Editing a nanobody against an Alicyclobacillus KOW domain protein

The starting design is a nanobody that sits against a helical patch and an adjoining loop of its target, a KOW domain-containing protein from Alicyclobacillus. Every structure and binding outcome here is a prediction, and nothing has been measured.

Target: MSKLPTLPEVGRVVEVTRGRDRGMVAVVVRQEADRFVYVADGFKRTALRPKKKNVLHVRSTSHFSKAVLDEVSVGSRGADVVLRDAVNAYNASHKAMNVGDQEGVEPSGQR

Starting nanobody: QVQLQESGGGLVQAGGSLRLSCAASGNTFSSLSMGWYRQAPGKEREFVAAISAGGYTDYADSVKGRFTISRDNAKNTVYLQMNSLKPEDTAVYYCASLSRPYWGQGTQVTVSS

Predicted complex (target, then binder):
Amino acid sequence: MSKLPTLPEVGRVVEVTRGRDRGMVAVVVRQEADRFVYVADGFKRTALRPKKKNVLHVRSTSHFSKAVLDEVSVGSRGADVVLRDAVNAYNASHKAMNVGDQEGVEPSGQR
Amino acid sequence: QVQLQESGGGLVQAGGSLRLSCAASGNTFSSLSMGWYRQAPGKEREFVAAISAGGYTDYADSVKGRFTISRDNAKNTVYLQMNSLKPEDTAVYYCASLSRPYWGQGTQVTVSS
């Protein structure tokens, strides 16, 4: 297996794994070089003010939003509703079944 | 492909209300995020409101609390309910999908003082 950084594509749902935003579910809206992504959830981090994250500080999920890829442009006022759809779809399918993907709600349970 | 037809514009006194409709034809409407935009003479087109396929909404600050976007997927239609209209709302209003904004003729809204 290569140890090269994997840069999540625009539209990929990710979870932040470091820092104050740890546990935040967001969508990649822009890539920069081979080390950074900009992420937004349409709630706390809007399409107009996405958060820059080192690729090593996010975990890619299997969930991909074609709507974000097709409908979101960085800086669009209308784009937040598309981001909210993508995050909500992920949360509905994943967090209902699995509490605390990486960091859990309580230390004793990851469920 | 999606064809869009705006309607419902007209002349209204300040403080009045109008409801715009955007009828879509084509087979993908329920999967699209839709928006309303407007352009006043001599100004750039500006965002008014958006609604996602999943029903989330957003509005320009200048219309928040006065305008409501909604959709009826069974009728392939997006609506813009405009209340408490002001002369500054005078513009041609356009409906478009967020992914491929195709600008039709729009519908004229004129608000008199």
């Amino acid at each position: 297996m290569s140890k090269l950084p994997t840069l999540p594509e625009v539209g990929r749902v990710v979870e932040v794994t470091r820092g104050r935003d740890r546990g935040m579910v967001a969508v990649v809206v822009r890539q920069e070089a081979d080390r950074f992504v900009y992420v937004a959830d349409g709630f706390k981090r809007t399409a107009l003010r996405p958060k820059k994250k080192n690729v090593l500080h996010v975990r890619s999920t299997s969930h991909f939003s074609k709507a974000v890829l097709d409908e979101v442009s960085v800086g669009s006022r209308g784009a937040d509703v598309v981001l909210r759809d993508a995050v909500n779809a992920y949360n509905a399918s994943h967090k209902a079944m699995n509490v605390g993907d990486q960091e859990g709600v309580e230390p004793s349970g990851q469920r | 492909q999606v064809q869009l037809q705006e309607s419902g514009g007209g002349l209204v006194q300040a403080g009045g209300s109008l409801r715009l409709s955007c009828a879509a034809s084509g087979n993908t409407f329920s999967s699209l995020s839709m928006g309303w935009y407007r352009q006043a003479p001599g100004k750039e087109r500006e965002f008014v409101a958006a609604i996602s396929a999943g029903g989330y909404t957003d509005y320009a600050d200048s219309v928040k609390g006065r305008f409501t976007i909604s959709r009826d997927n069974a009728k392939n239609t997006v609506y813009l309910q405009m209340n408490s209209l002001k002369p500054e709302d005078t513009a041609v209003y356009y409906c478009a999908s967020l992914s491929r904004p195709y600008w039709g003729q729009g519908t004229q809204v004129t608000v008199s003082s």

Residues are numbered sequentially along each chain, without an antibody numbering scheme. The nanobody's CDR2 loop lies along the target helix bearing V81, R84, D85 and N88. In CDR1, S33 hydrogen bonds to target E71, while S99 in CDR3 rests against target D70 and E71. Framework residue F47 covers the target loop at R77 and G78. Each mutant is compared with the working design, meaning the best so far, and all edits are in the nanobody.

The first mutant is A53P, in CDR2, where the alanine's backbone hydrogen bonds to target D85. A53P is predicted to impair binding severely. The mutant has no reliable pose, perhaps because proline lacks the backbone NH needed to donate that bond.

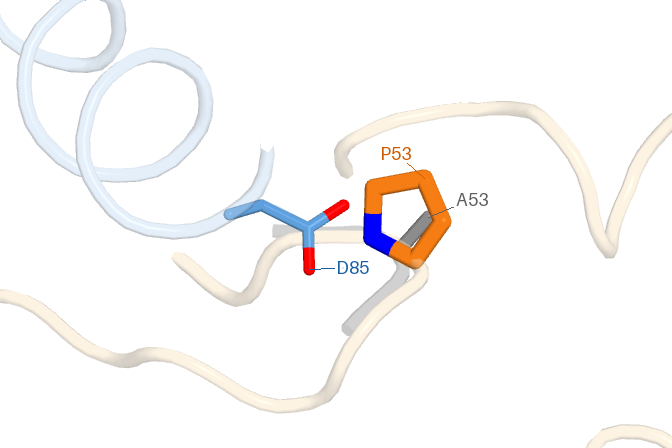
A53P beside target D85, with the old side chain gray, the new one orange and target residues blue. In every panel, a dashed line is a polar contact in that particular model; the description keeps to bonds found in a majority of the models.

A50D changes a CDR2 alanine that grazes target G78 and V81. It seems to diminish predicted affinity sharply. No convincing complex forms, and a likely reason is that aspartate brings extra bulk and a charge to a tight, nonpolar spot.

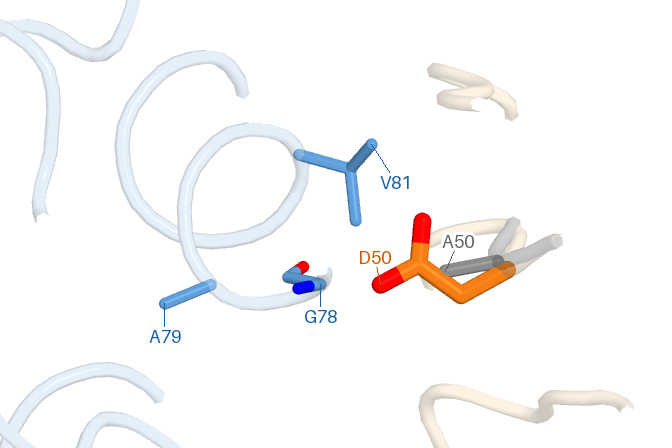
A50D, laid onto the earlier design's pose, with target G78, A79 and V81.

Next come I51L and D58R together. I51 only brushes target V81, and D58 lies near the like charge of target D80. Honestly, this mutant looks like a large step backward in the prediction. Its placement is uncertain. Arginine might suit D80 yet be repelled by target R77 or R84, but the two edits cannot be judged separately.

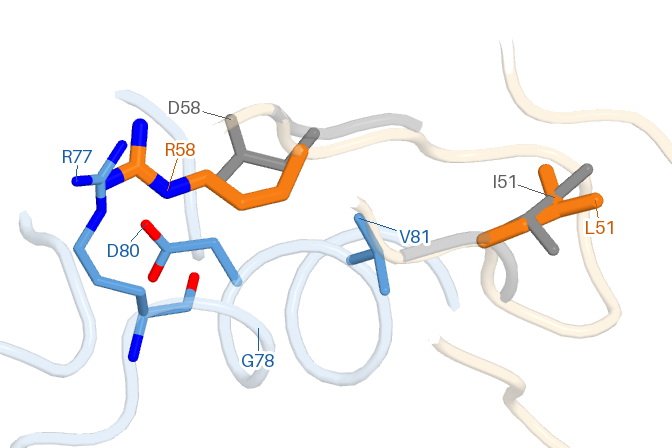
I51L and D58R, laid onto the earlier design's pose, with target R77, G78, D80 and V81.

Y56E replaces a CDR2 tyrosine that lies against target F43, V81, R84, D85 and N88. Y56E is predicted to improve binding. The glutamate gives up F43 but still packs against V81, R84 and D85, adding a salt bridge to R84 and a hydrogen bond to N88. Nanobody D58 also pairs with R84 now. These gains appear to outweigh repulsion from D85, and the mutant becomes the working design.

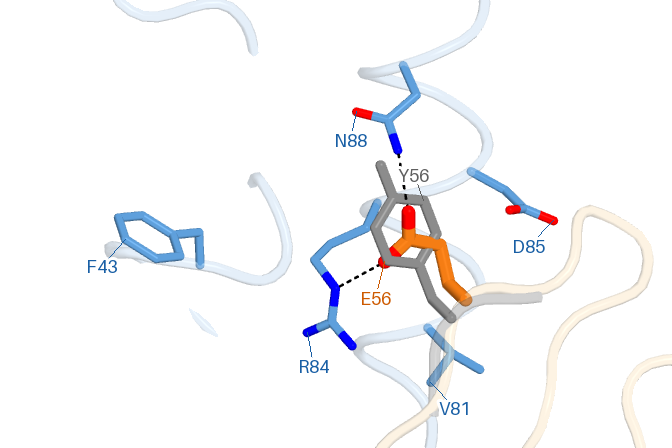
Y56E with target F43, V81, R84, D85 and N88.

The next mutant combines E56Y with L98I. E56 holds the salt bridge to R84, while L98, in CDR3, lightly touches target E71, G78, A79, V81 and V82. The pair seems to diminish modelled affinity greatly. Tyrosine regains F43 without the salt bridge, and I98 packs against G78. Elsewhere, S33 loses its backbone bond to E71 and A50 loses its packing against G78. Losing the charge pair may contribute, though neither edit is isolated here.

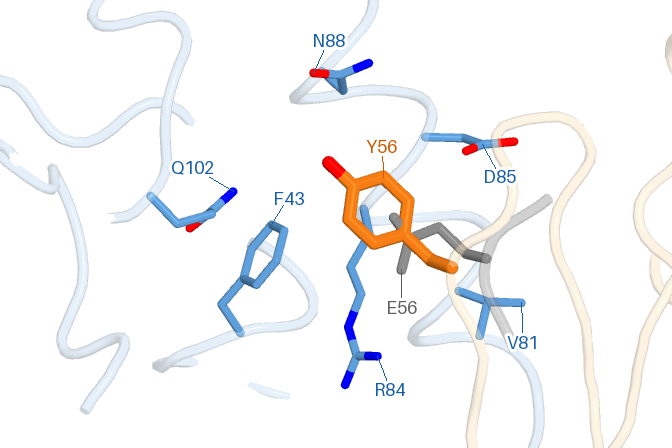
E56Y with target F43, V81, R84, D85 and N88.

G54Q and E56H alter a CDR2 glycine whose backbone bonds to target D85 and the glutamate paired with R84. Honestly, the computed result looks like a major setback. The mutant finds no dependable position. Histidine cannot supply the negative charge, and glutamine may strain a turn that suits glycine, so either could be responsible.

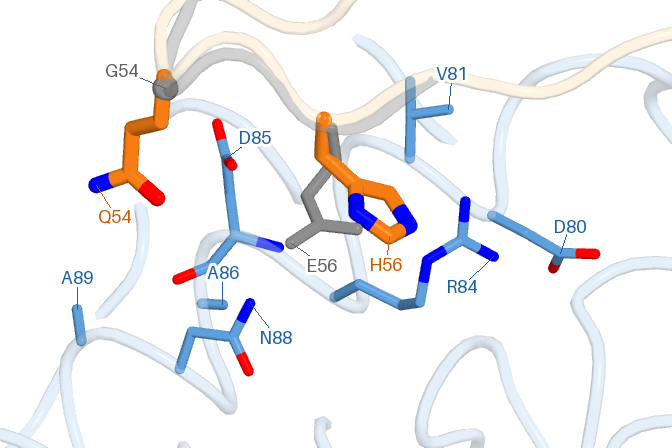
G54Q and E56H, laid onto the earlier design's pose, with target V81, R84, D85 and N88.

L98I now comes with P101K, both in CDR3. L98 skims the target around G78 and A79, and P101 has no lasting contact. Together they are expected to improve binding. I98 packs against G78 and A79, while K101 makes no steady contact either. The branched isoleucine may sit more snugly, or removing proline may let the loop settle, so the credit is shared. Both edits join Y56E in the working design.

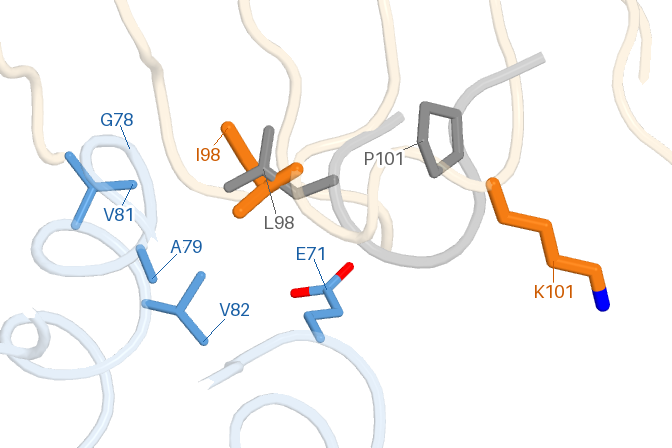
L98I and P101K with target E71, G78, A79, V81 and V82.

A50L enlarges the alanine, which now sits firmly against target G78 and V81. It seems to cause a steep drop in predicted affinity. No trustworthy pose emerges. Since nonpolar leucine fares as poorly as aspartate, lack of room is the likelier common cause.

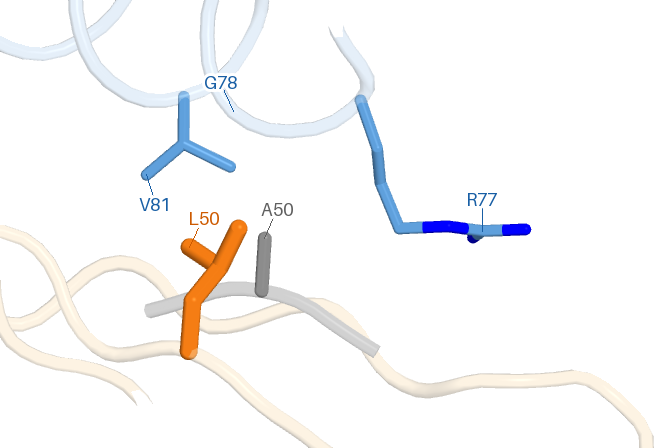
A50L with target R77, G78 and V81.

Another mutant pairs A50L with A53W, changing the alanine against G78 and V81 and the one that now just reaches target D85. Honestly, it looks like a big step backward for predicted binding. The complex is again unresolved. A50L does this by itself, so little can be learned about the tryptophan.

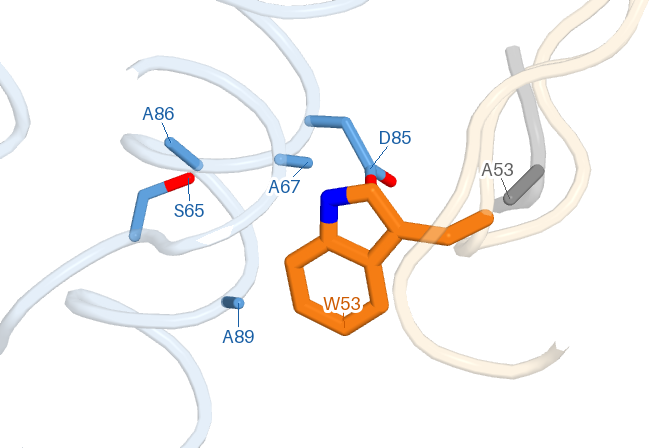
A53W with target S65, A67, D85, A86 and A89.

S52Y and R100T come next. S52, in CDR2, packs against target V81 and hydrogen bonds to D85, while R100, in CDR3, hydrogen bonds to target S76. The pair is predicted to impair binding badly. No clear binding arrangement remains. A tyrosine ring could crowd the helix where serine fits, although R100T may also contribute.

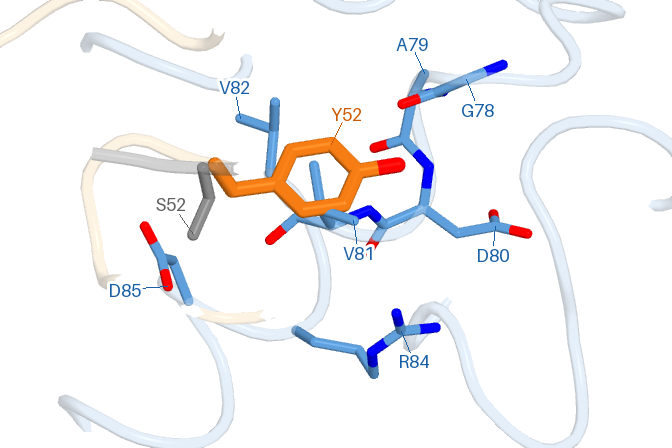
S52Y, laid onto the earlier design's pose, with target V81, V82, R84 and D85.

S33E replaces the serine that bonds to target E71 through both backbone and side chain. It seems to cut computed affinity drastically. The nanobody has no settled pose, plausibly because a small hydrogen bond donor has become a longer acid facing another acid.

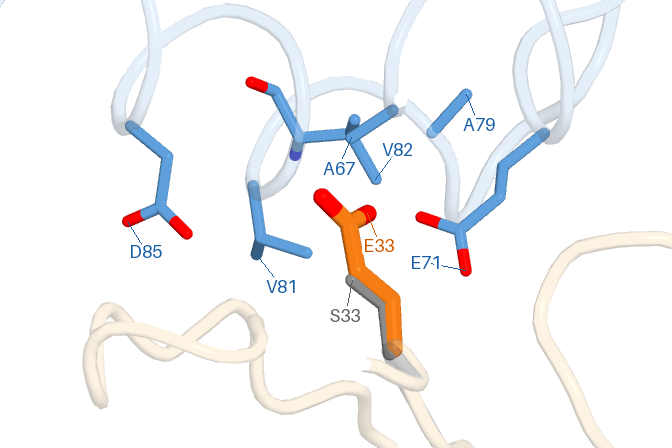
S33E, laid onto the earlier design's pose, with target E71, V81, V82 and D85.

E56Y is now tried alone, at the glutamate that engages target R84 and N88. Honestly, the E56Y mutant looks like a step backward in the model. Tyrosine still packs along V81, R84 and D85 and even hydrogen bonds to N88. What it lacks is the salt bridge to R84, which points to charge as glutamate's advantage.

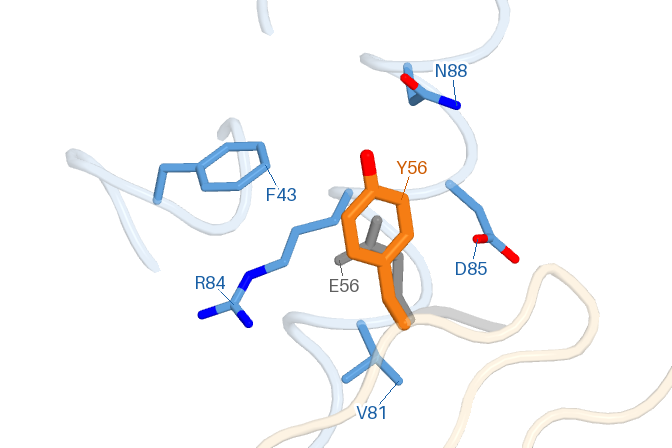
E56Y with target F43, V81, R84, D85 and N88.

I98K changes the isoleucine resting on target G78 and A79. It is expected to impair binding heavily. The predicted complex becomes unreliable, likely because this nonpolar patch is a poor place to bury a charge.

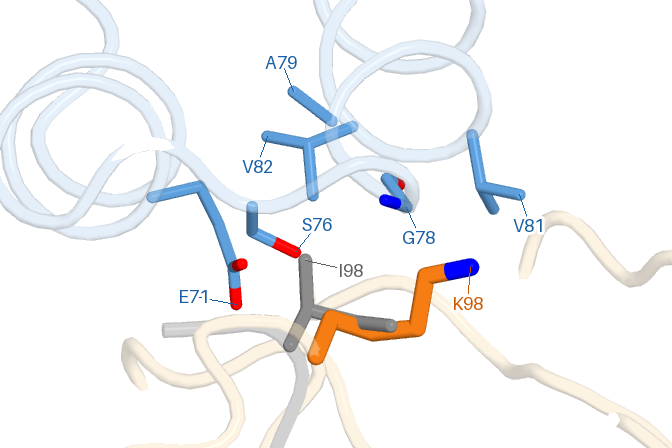
I98K with target E71, G78, A79 and V82.

Y59F removes the hydroxyl from a CDR2 tyrosine that has only a glancing contact with target R77. It seems to leave predicted affinity intact. F59 hydrogen bonds to R77 through its backbone, which either residue can do, so the hydroxyl appears dispensable. With no clear gain, the working design keeps Y59.

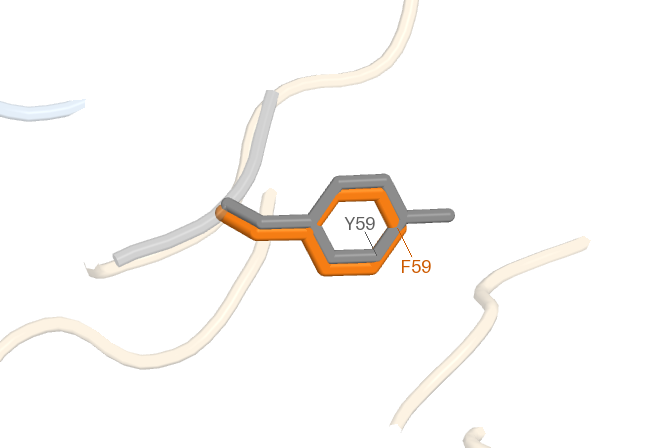
Y59F, with no target residue close enough to be drawn.

S33R and A50G change the serine bonded to target E71 and the alanine against G78 and V81. Honestly, this mutant looks like a large loss in the prediction. It has no credible pose. Arginine complements E71 in charge but may be too long, and glycine removes a packing methyl group. Their effects cannot be separated.

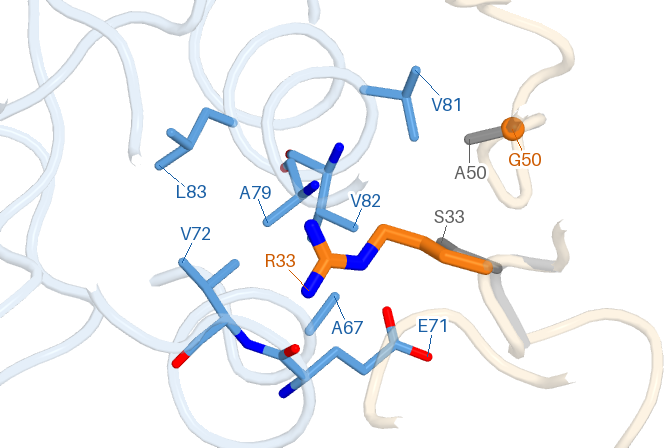
S33R and A50G, laid onto the earlier design's pose, with target E71, A79, V81 and V82.

S52Q and A53V enlarge the serine that meets target V81 and D85 and the alanine at the edge of D85. They are predicted to weaken binding a great deal. The mutant cannot be placed with confidence. This stretch of CDR2 may lie too close to the helix for more bulk, though either edit could be the cause.

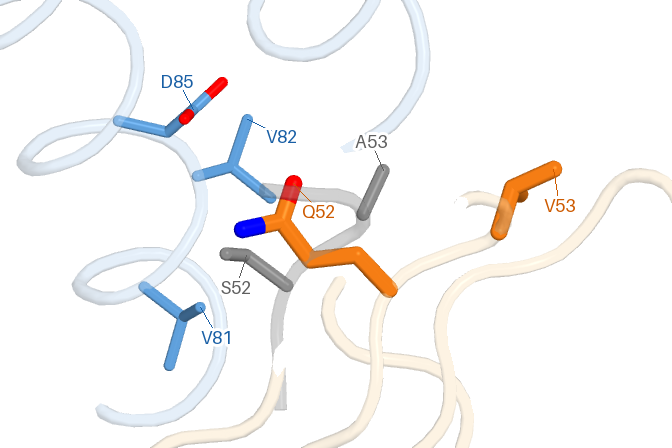
S52Q and A53V with target V81, V82 and D85.

I98M puts methionine in place of the isoleucine covering target G78 and A79. It seems to diminish modelled affinity. M98 keeps G78 but loses A79, suggesting that a flexible, unbranched chain fills this spot less well.

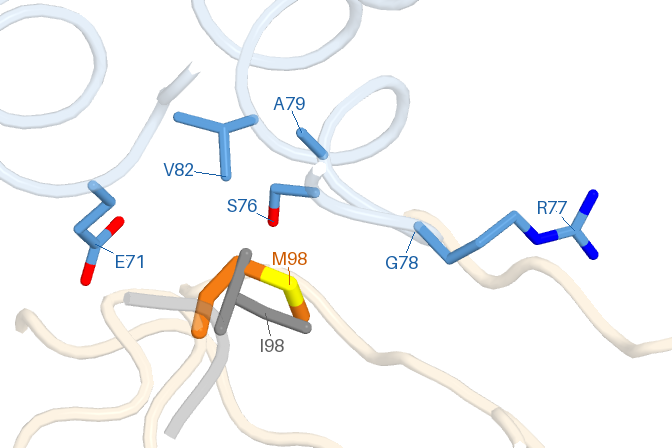
I98M with target S76, R77, G78 and A79.

R100Q replaces the arginine that hydrogen bonds to target S76. Honestly, the R100Q mutant looks like a wash for predicted binding. Glutamine makes no persistent contact, so the S76 bond appears to be worth little. The working design keeps R100.

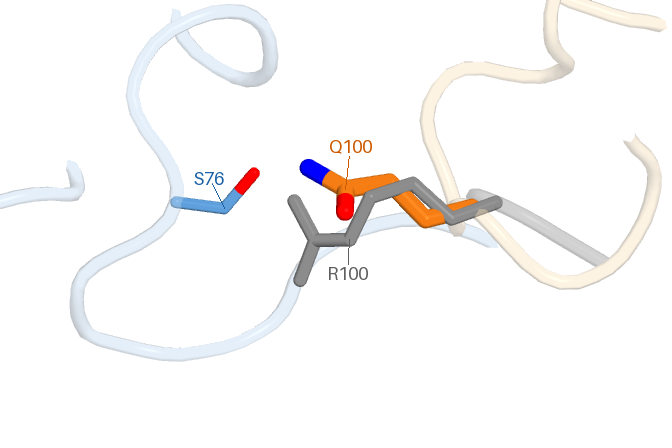
R100Q with target S76.

The best design overall carries Y56E, L98I and P101K. It is predicted to bind far better than the start, with a confidently modelled interface.

Final nanobody: QVQLQESGGGLVQAGGSLRLSCAASGNTFSSLSMGWYRQAPGKEREFVAAISAGGETDYADSVKGRFTISRDNAKNTVYLQMNSLKPEDTAVYYCASISRKYWGQGTQVTVSS

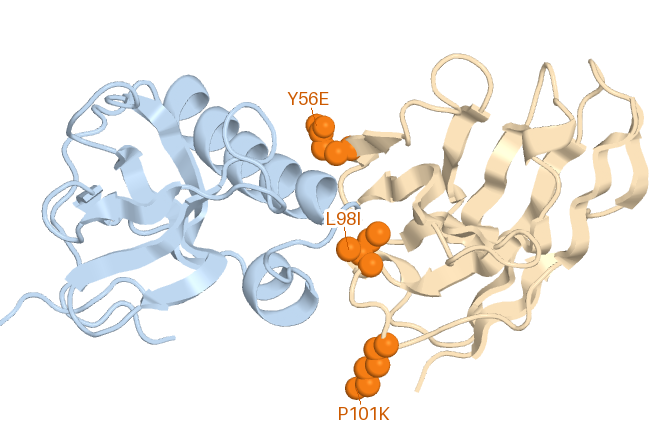
The final complex, with the target pale blue, the nanobody pale orange and the side chains that differ from the start as orange spheres.

Against this target, the predictions favor a close fit of small residues, supported by a well-placed charge. Nanobody position 56 prefers glutamate, which pairs with target R84 and bonds to N88. Position 98 does best with isoleucine over target G78 and A79, a choice that arrived together with K101. The small polar S33 and S52 bond to target E71 and D85, A50 fits against G78 and V81, and the backbones of G54 and T57 hold D85 and R84. F47 also covers the target loop, though it was never varied.

The predictions argue against more bulk at 50, an acid at 33, proline at 53, and lysine or methionine at 98. Larger residues at 33 and 52 through 54 also look risky, although much of that evidence comes from paired edits. Positions 59 and 100 appear more forgiving, accepting phenylalanine and glutamine with little predicted change.